The target was a Myb/SANT-like DNA-binding domain-containing protein from oysters (Ostreidae), and the sequence used may be just one domain of it. The site was a largely helical surface with an intervening loop.

Target sequence: MDAKKQRKANFSDVEVEVLVDAVGTSYKVLYGKFSPCLTNNMKTITWESVTEKVNAVSLQCTRGVVEVKKKWQDMQYAVKKKEAQRKKNLTQTGGGPSQLPMLKPWEEKVC

Starting binder, a 94-residue minibinder: DDDDDDEDYEEAVARVRLLIEQLYDKIDRKLRRYARDARSGGGPSPSTRSARLARLRRMQAIVEELRAMVDAGISPKDLDVIYEFLIILQDLLR

Folding the sequences together gives this model.
């Protein structure tokens, strides 16, 4: 039963893959530095490009720029948290069976 | 092999200058088209048209500033970032 608001569909695996790829191919602009004003304006346009690429594979809704940026930030925090937990497990006694939990290929690009 | 560094940089500058002018002209043509369409009433909603115009004007201002930076001389690293951004603009303007 779909009585709930439809504005908060989770990102699909395809949307995540496209987001990671689009940020990766735009990395020099997104993380580069010029003057503060020019850098911000270029980044704004670049996030619009990333968002359009995500929307090209989005089947259920149109994603906004703010939503896409937020998803990217959440993914970065999730990877950072995963790395921090892995480091804690390495320092504990009681048998860390593997040295490190494996990151998914796209998670490696996020770091 | 190593005495071509200045020519490689100058070729990169020339590529970037050409792309800047091509994109500037395309942005200008799109801006003129939206101005014409606003008078004739054929096109997207007023709010969508306003948002698209605002984006085009932002792109134009950025391209003008990038042109000035390239004309004043910039590092090869900054030129590379500008080139990547111009490709992003090209894709958006298709």
């Amino acid at each position: 039963m779909d009585a709930k608001k439809q504005r908060k569909a989770n990102f699909s695996d395809v949307e995540v893959e496209v987001l990671v790829d689009a940020v990766g191919t735009s990395y020099k602009v997104l993380y580069g530095k010029f003057s503060p004003c020019l850098t911000n304006n270029m980044k704004t346009i670049t996030w619009e490009s990333v968002t359009e690429k995500v929307n090209a594979v989005s089947l259920q809704c149109t994603r906004g720029v703010v939503e896409v940026k937020k998803k990217w930030q959440d993914m970065q925090y999730a990877v950072k948290k995963k790395e921090a937990q892995r480091k804690k497990n390495l320092t504990q006694t009681g048998g860390g069976p593997s040295q490190l939990p494996m990151l998914k290929p796209w998670e490696e690009k996020v770091c | 092999d190593d005495d071509d560094d200045d020519e490689d940089y100058e070729e990169a500058v020339a590529r970037v200058r050409l792309l800047i002018e091509q994109l500037y002209d395309k942005i200008d043509r799109k801006l003129r088209r939206y101005a014409r369409d606003a008078r004739s009433g054929g096109g997207p909603s007023p709010s969508t048209r306003s948002a698209r115009l605002a984006r085009l004007r932002r792109m134009q201002a950025i391209v003008e500033e990038l042109r000035a930076m390239v004309d004043a001389g910039i590092s090869p690293k900054d030129l590379d970032v500008i080139y990547e951004f111009l490709i992003i603009l090209q894709d958006l303007l298709r």

On the target, the site ran from S26, K28 and V29, through the loop region around F34 and L38, to a helical face bearing N41, M42, I45, T46, E48, S49 and E52. The binder met it with its second and third helices. All structures were computed, and each mutation's effect was inferred from how the modelled interface scored, with nothing measured. Every step began from the best design so far, called the parent. Mutations always refer to the binder.

Step 1 was L92→A, near the end of binder helix 3, where the leucine rested against target S49. Predicted binding was essentially unchanged, and the parent stayed. Alanine kept no consistent contact with the target, which suggested that the leucine contributed little.

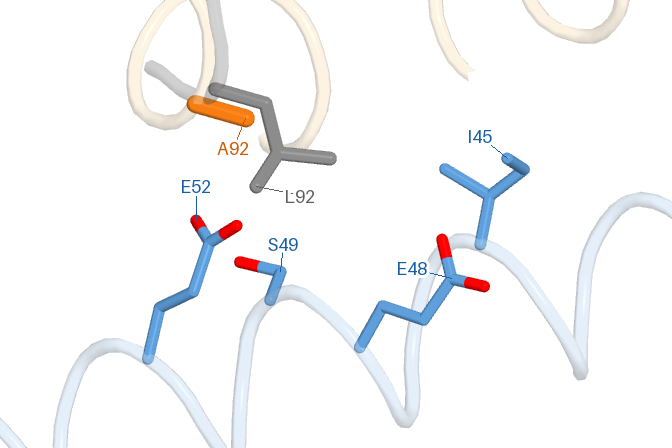
L92→A beside target I45, E48, S49 and E52, with the old side chain in gray, the new one in orange and target residues in blue. In every panel, a dashed line is a polar contact in that particular model; a bond that most other predictions lack is treated as absent in the text.

Step 2, I62→S, replaced a helix 2 isoleucine that lay against target N41 and M42. The variant was predicted to bind better and became the parent. Serine only grazed target N41, M42 and I45. A bulky, branched side chain may have crowded this spot, with a smaller one letting the helices settle together.

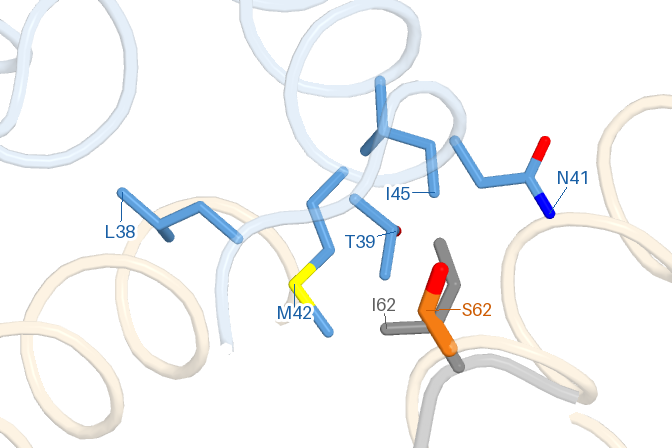
I62→S with target L38, T39, N41, M42 and I45.

In step 3, R55→Q removed a helix 2 arginine that formed salt bridges with target E48 and E52. The score was about level, so the arginine remained. Glutamine hydrogen-bonded to target E48, and a neutral polar partner apparently sufficed there.

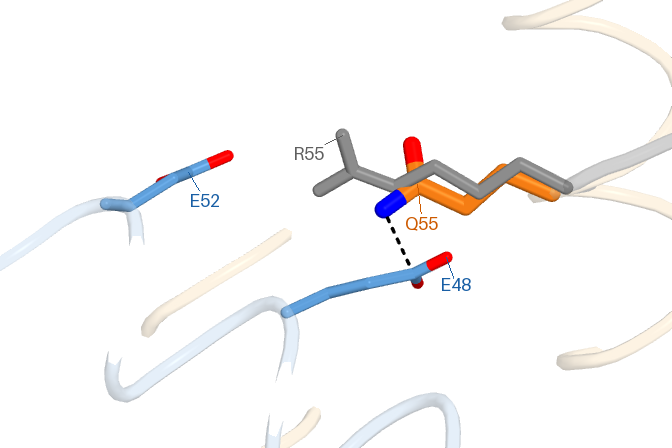
R55→Q with target E48 and E52.

Step 4 combined E65→D + L92→M. The glutamate had brushed target T39, while in this parent the leucine met S49 and E52. The pair was predicted to bind about as well and was not kept. The shorter aspartate had no stable target contact, and methionine spread across target I45, E48 and S49 without evident benefit.

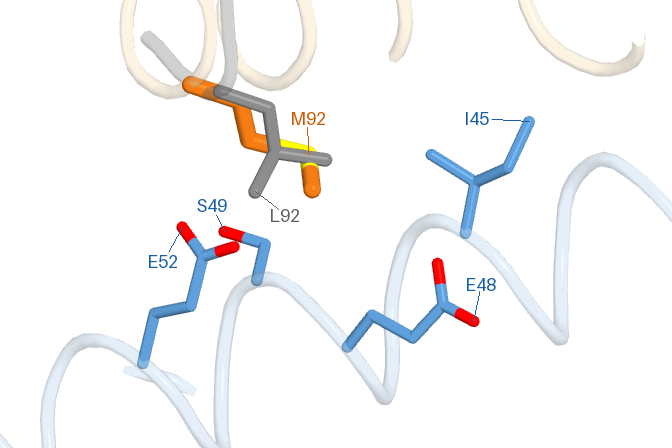
L92→M with target I45, E48, S49 and E52.

Step 5 tested I88→M in helix 3, where isoleucine sat against target S26 and T46. This was predicted to weaken binding greatly and was discarded. Methionine kept T46 but left S26, reaching toward I45 and S49 instead. The compact, branched isoleucine probably filled the space between S26 and T46 in a way that a longer, flexible chain did not.

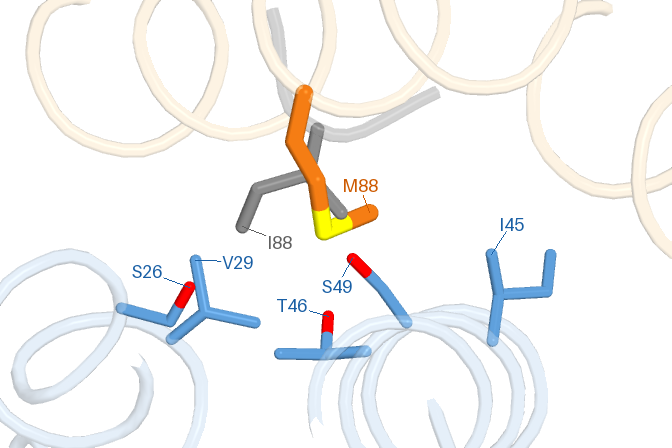
I88→M with target S26, V29, I45, T46 and S49.

Step 6 made D78→E + E84→A, both in helix 3. The aspartate had hydrogen-bonded to target S35 and touched C37, and the glutamate had lain across target S26, K28 and V29. The result was superior by the score, and both mutations passed into the parent. E78 leaned on target F34 and C37, while A84 only skimmed K28 and V29. Binder E65, D80 and V81 gained contacts with target M42, K28 and C37, respectively. Less bulk at 84 or more reach at 78 may have improved the fit, but neither was tested alone.

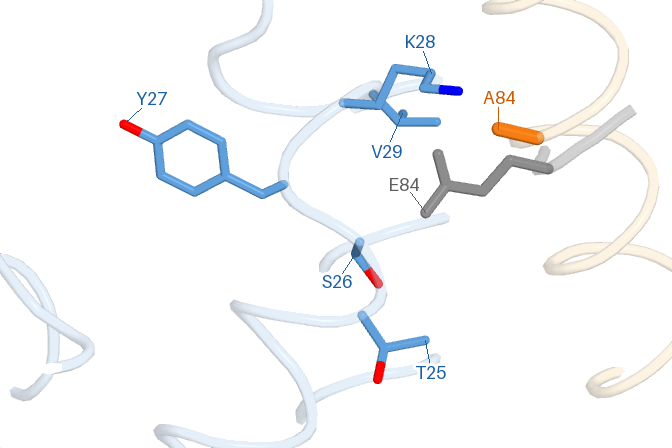
E84→A with target T25, S26, Y27, K28 and V29.

Step 7 paired R55→N + F85→M. The arginine had bridged to target E48 and E52, and the phenylalanine had nestled among target V29, M42 and I45. The variant was predicted to bind worse and was dropped. Asparagine hydrogen-bonded to E48, while methionine contacted V29, F34, L38 and M42 but not I45. The binder shifted, and R58 moved toward target T44 and I45, losing its links to N41 and E48. Since glutamine had been tolerated at 55, loss of the aromatic ring seemed the likelier cause, though this was not isolated.

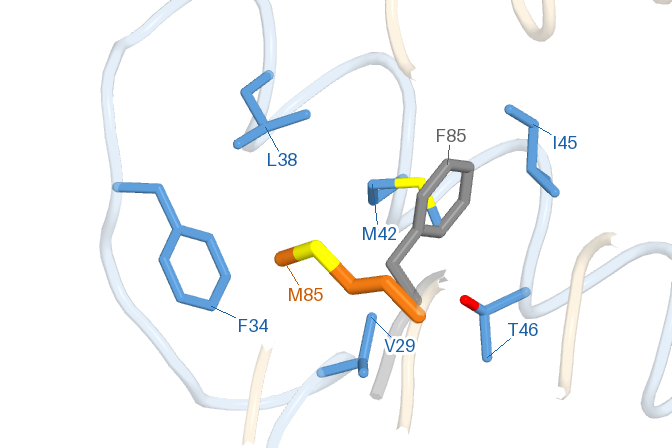
F85→M with target V29, F34, L38, M42, I45 and T46.

Step 8 put R58→Y + M59→F into helix 2. The arginine had lain along target N41, sharing a backbone hydrogen bond with it, and formed a salt bridge with E48. The methionine had only lightly met target I45. By the score the variant was inferior, and the parent stood. Tyrosine hydrogen-bonded to N41 and covered T44 and I45, and phenylalanine also pressed on I45. However, the E48 bridge at 58 was gone, as were binder R55's bridge to E52 and S62's contacts with N41 and M42. The added aromatic bulk may have disturbed this polar network.

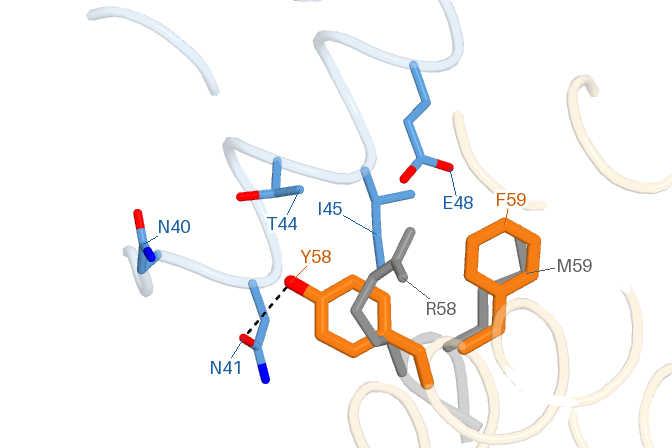
R58→Y + M59→F with target N40, N41, T44, I45 and E48.

Step 9 was E65→A + F85→L. The glutamate had rested on target M42, and the phenylalanine on V29, M42 and I45. Together the mutations were predicted to weaken binding severely, and neither was kept. Alanine scarcely reached M42, and leucine held V29 and M42 but lost I45. Binder L89 picked up I45, while R55, S62 and E78 each lost contact elsewhere. As in step 7, a smaller side chain at 85 plausibly underfilled the hydrophobic patch, although E65→A may have shared the blame.

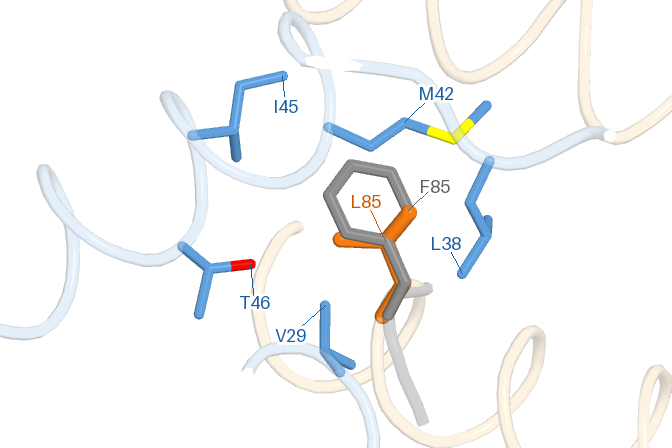
F85→L with target V29, L38, M42, I45 and T46.

In step 10, E78→Y + L92→H changed residues that touched target F34 and C37, and target S49 and E52, respectively. The score hardly moved, and the parent was retained. Both new side chains kept those partners, and histidine added a hydrogen bond to E52. Binder R58 and S62 lost their hydrogen bonds to target N41, so gains and losses may have cancelled.

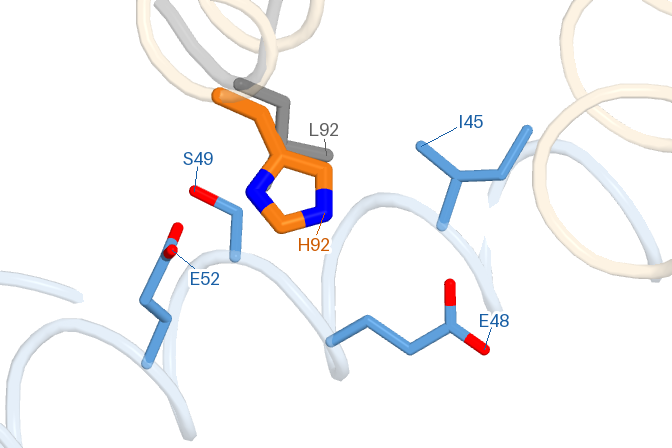
L92→H with target I45, E48, S49 and E52.

Step 11 introduced R55→E + L66→Y. The arginine had paired with target E48 and E52, and the helix 2 leucine had sat against M42. This design was predicted to bind far worse and was set aside. E55 placed a negative charge near both target glutamates. Tyrosine contacted target L38 and M42, while binder S62 and E65 came away from M42. Charge repulsion and crowding were both plausible, and this step could not separate them.

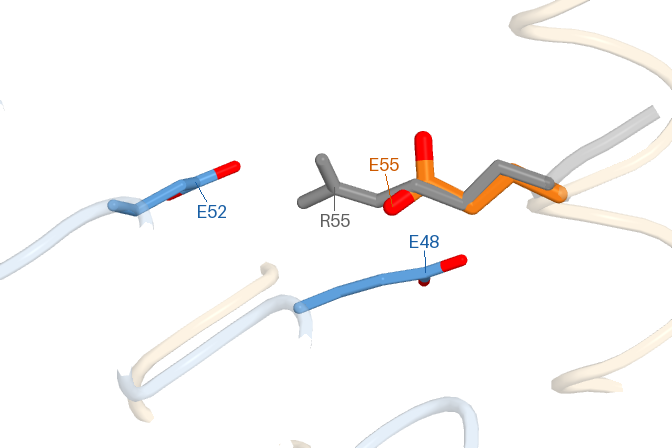
R55→E with target E48 and E52.

Step 12 repeated L92→A in the current parent, where leucine touched target S49 and E52. The mutation was predicted neither to strengthen nor to weaken binding appreciably, and it was not adopted. Alanine again made no lasting contact, while binder M59 gained one with target I45. Position 92 still looked dispensable.

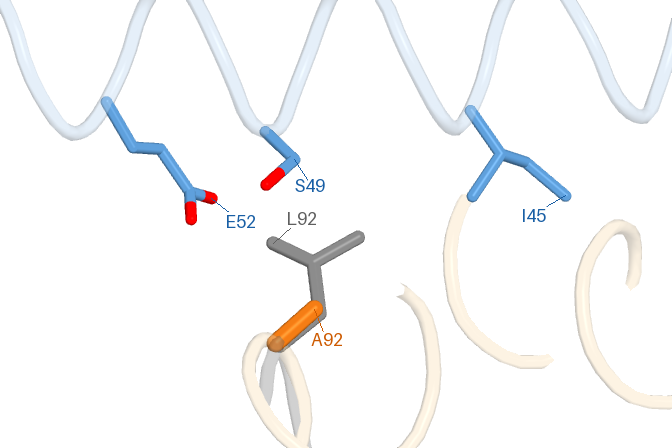
L92→A with target I45, S49 and E52.

Step 13, V81→I, altered a helix 3 valine surrounded by target K28, F34, C37 and L38. The variant was inferior by the score, so valine stayed. Isoleucine retained only K28. Binder M59 and L89 gained contact with target I45, but R58 and S62 lost their hydrogen bonds to N41. One extra methylene was probably too much for a snug fit against the target loop.

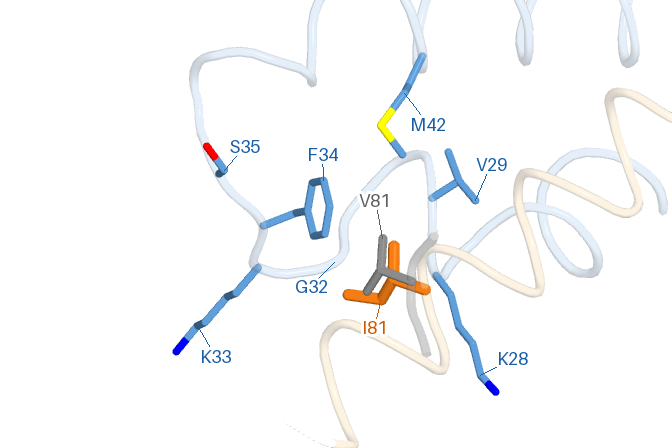
V81→I with target K28, V29, G32, K33, F34, S35 and M42.

Step 14 made L66→F alone, replacing the leucine next to target M42. It was predicted to bind much worse and was rejected. Like tyrosine in step 11, the ring touched target L38 and M42 while binder S62 and E65 lost M42. Binder K77 also left target F34. An aromatic ring here likely wedged the surfaces apart, which could account for much of step 11 without any charge repulsion.

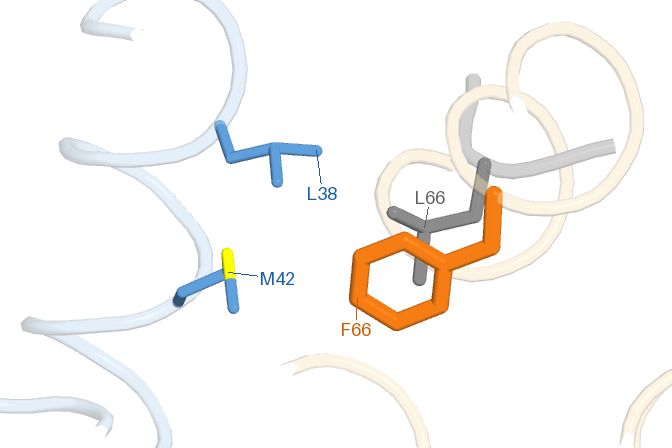
L66→F with target L38 and M42.

Step 15 joined K77→L + L92→Y. The lysine had lain against target F34, and the leucine against S49 and E52. Predicted binding stayed about the same, as did the parent. L77 kept F34, and tyrosine extended over target I45, E48, S49 and E52, while binder R55 lost its bridge to E52. Wider coverage at this edge again brought no clear gain.

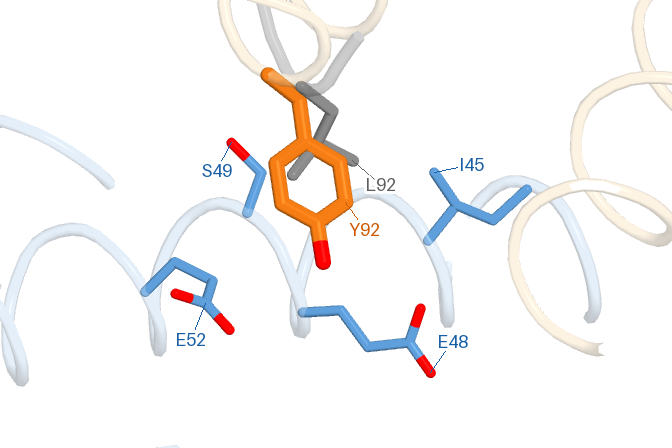
L92→Y with target I45, E48, S49 and E52.

Step 16 was S62→A, at a serine that now hydrogen-bonded to target N41 and touched M42. The two designs were comparable by the score, and serine was retained. Alanine kept the M42 contact without the hydrogen bond, suggesting that the gain in step 2 came from small size more than from the hydroxyl.

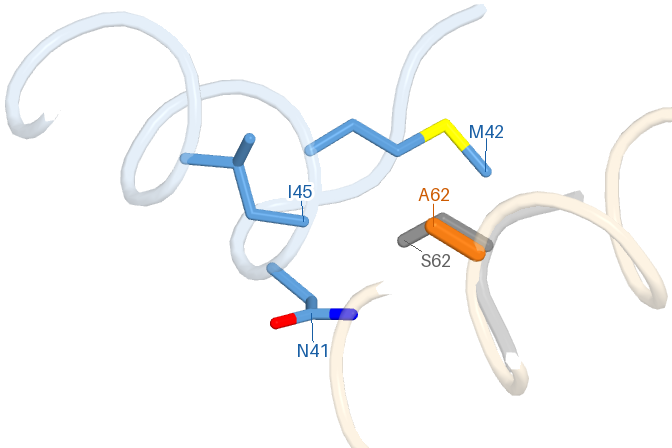
S62→A with target N41, M42 and I45.

The best design overall came from step 6 and carried I62→S + D78→E + E84→A. It was predicted to bind far better than the starting binder, with a confidently modelled interface.

Final sequence: DDDDDDEDYEEAVARVRLLIEQLYDKIDRKLRRYARDARSGGGPSPSTRSARLARLRRMQASVEELRAMVDAGISPKELDVIYAFLIILQDLLR

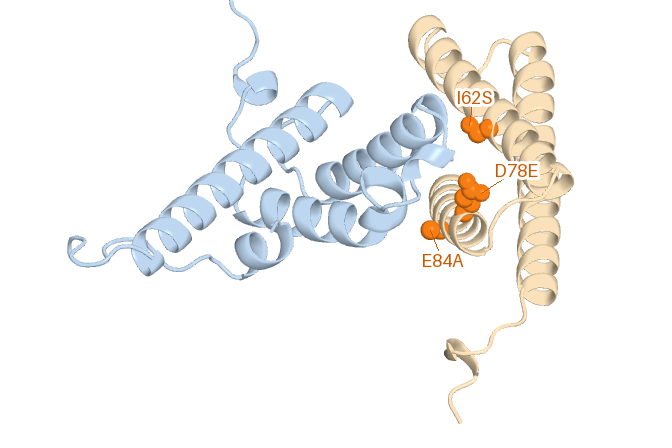
The final complex, with the target in pale blue, the binder in pale orange and the side chains that differ from the start as orange spheres.

Overall, the predictions favored a closely fitted hydrophobic center. On the binder, that meant valine at 81 against target K28 and the F34 loop, branched isoleucine at 88 between target S26 and T46, and leucine at 66 beside target M42. Phenylalanine at 85, spanning target V29, M42 and I45, also seemed preferred, though it was only changed alongside other mutations. Position 62 suited a small residue, serine or alanine, and glutamate at 78 with alanine at 84 was favored as a pair.

Around that center, the favored design placed R55 and R58 opposite the target's acidic E48 and E52, and D80 opposite target K28. Glutamine could stand in at 55, position 92 accepted every side chain tried, and 77 and 78 appeared tolerant in paired changes. The predictions argued most clearly against aromatic rings at 66, methionine at 88 and isoleucine at 62 or 81. With less certainty, they disfavored smaller side chains at 85, aromatics at 58 and 59 together, and a negative charge at 55.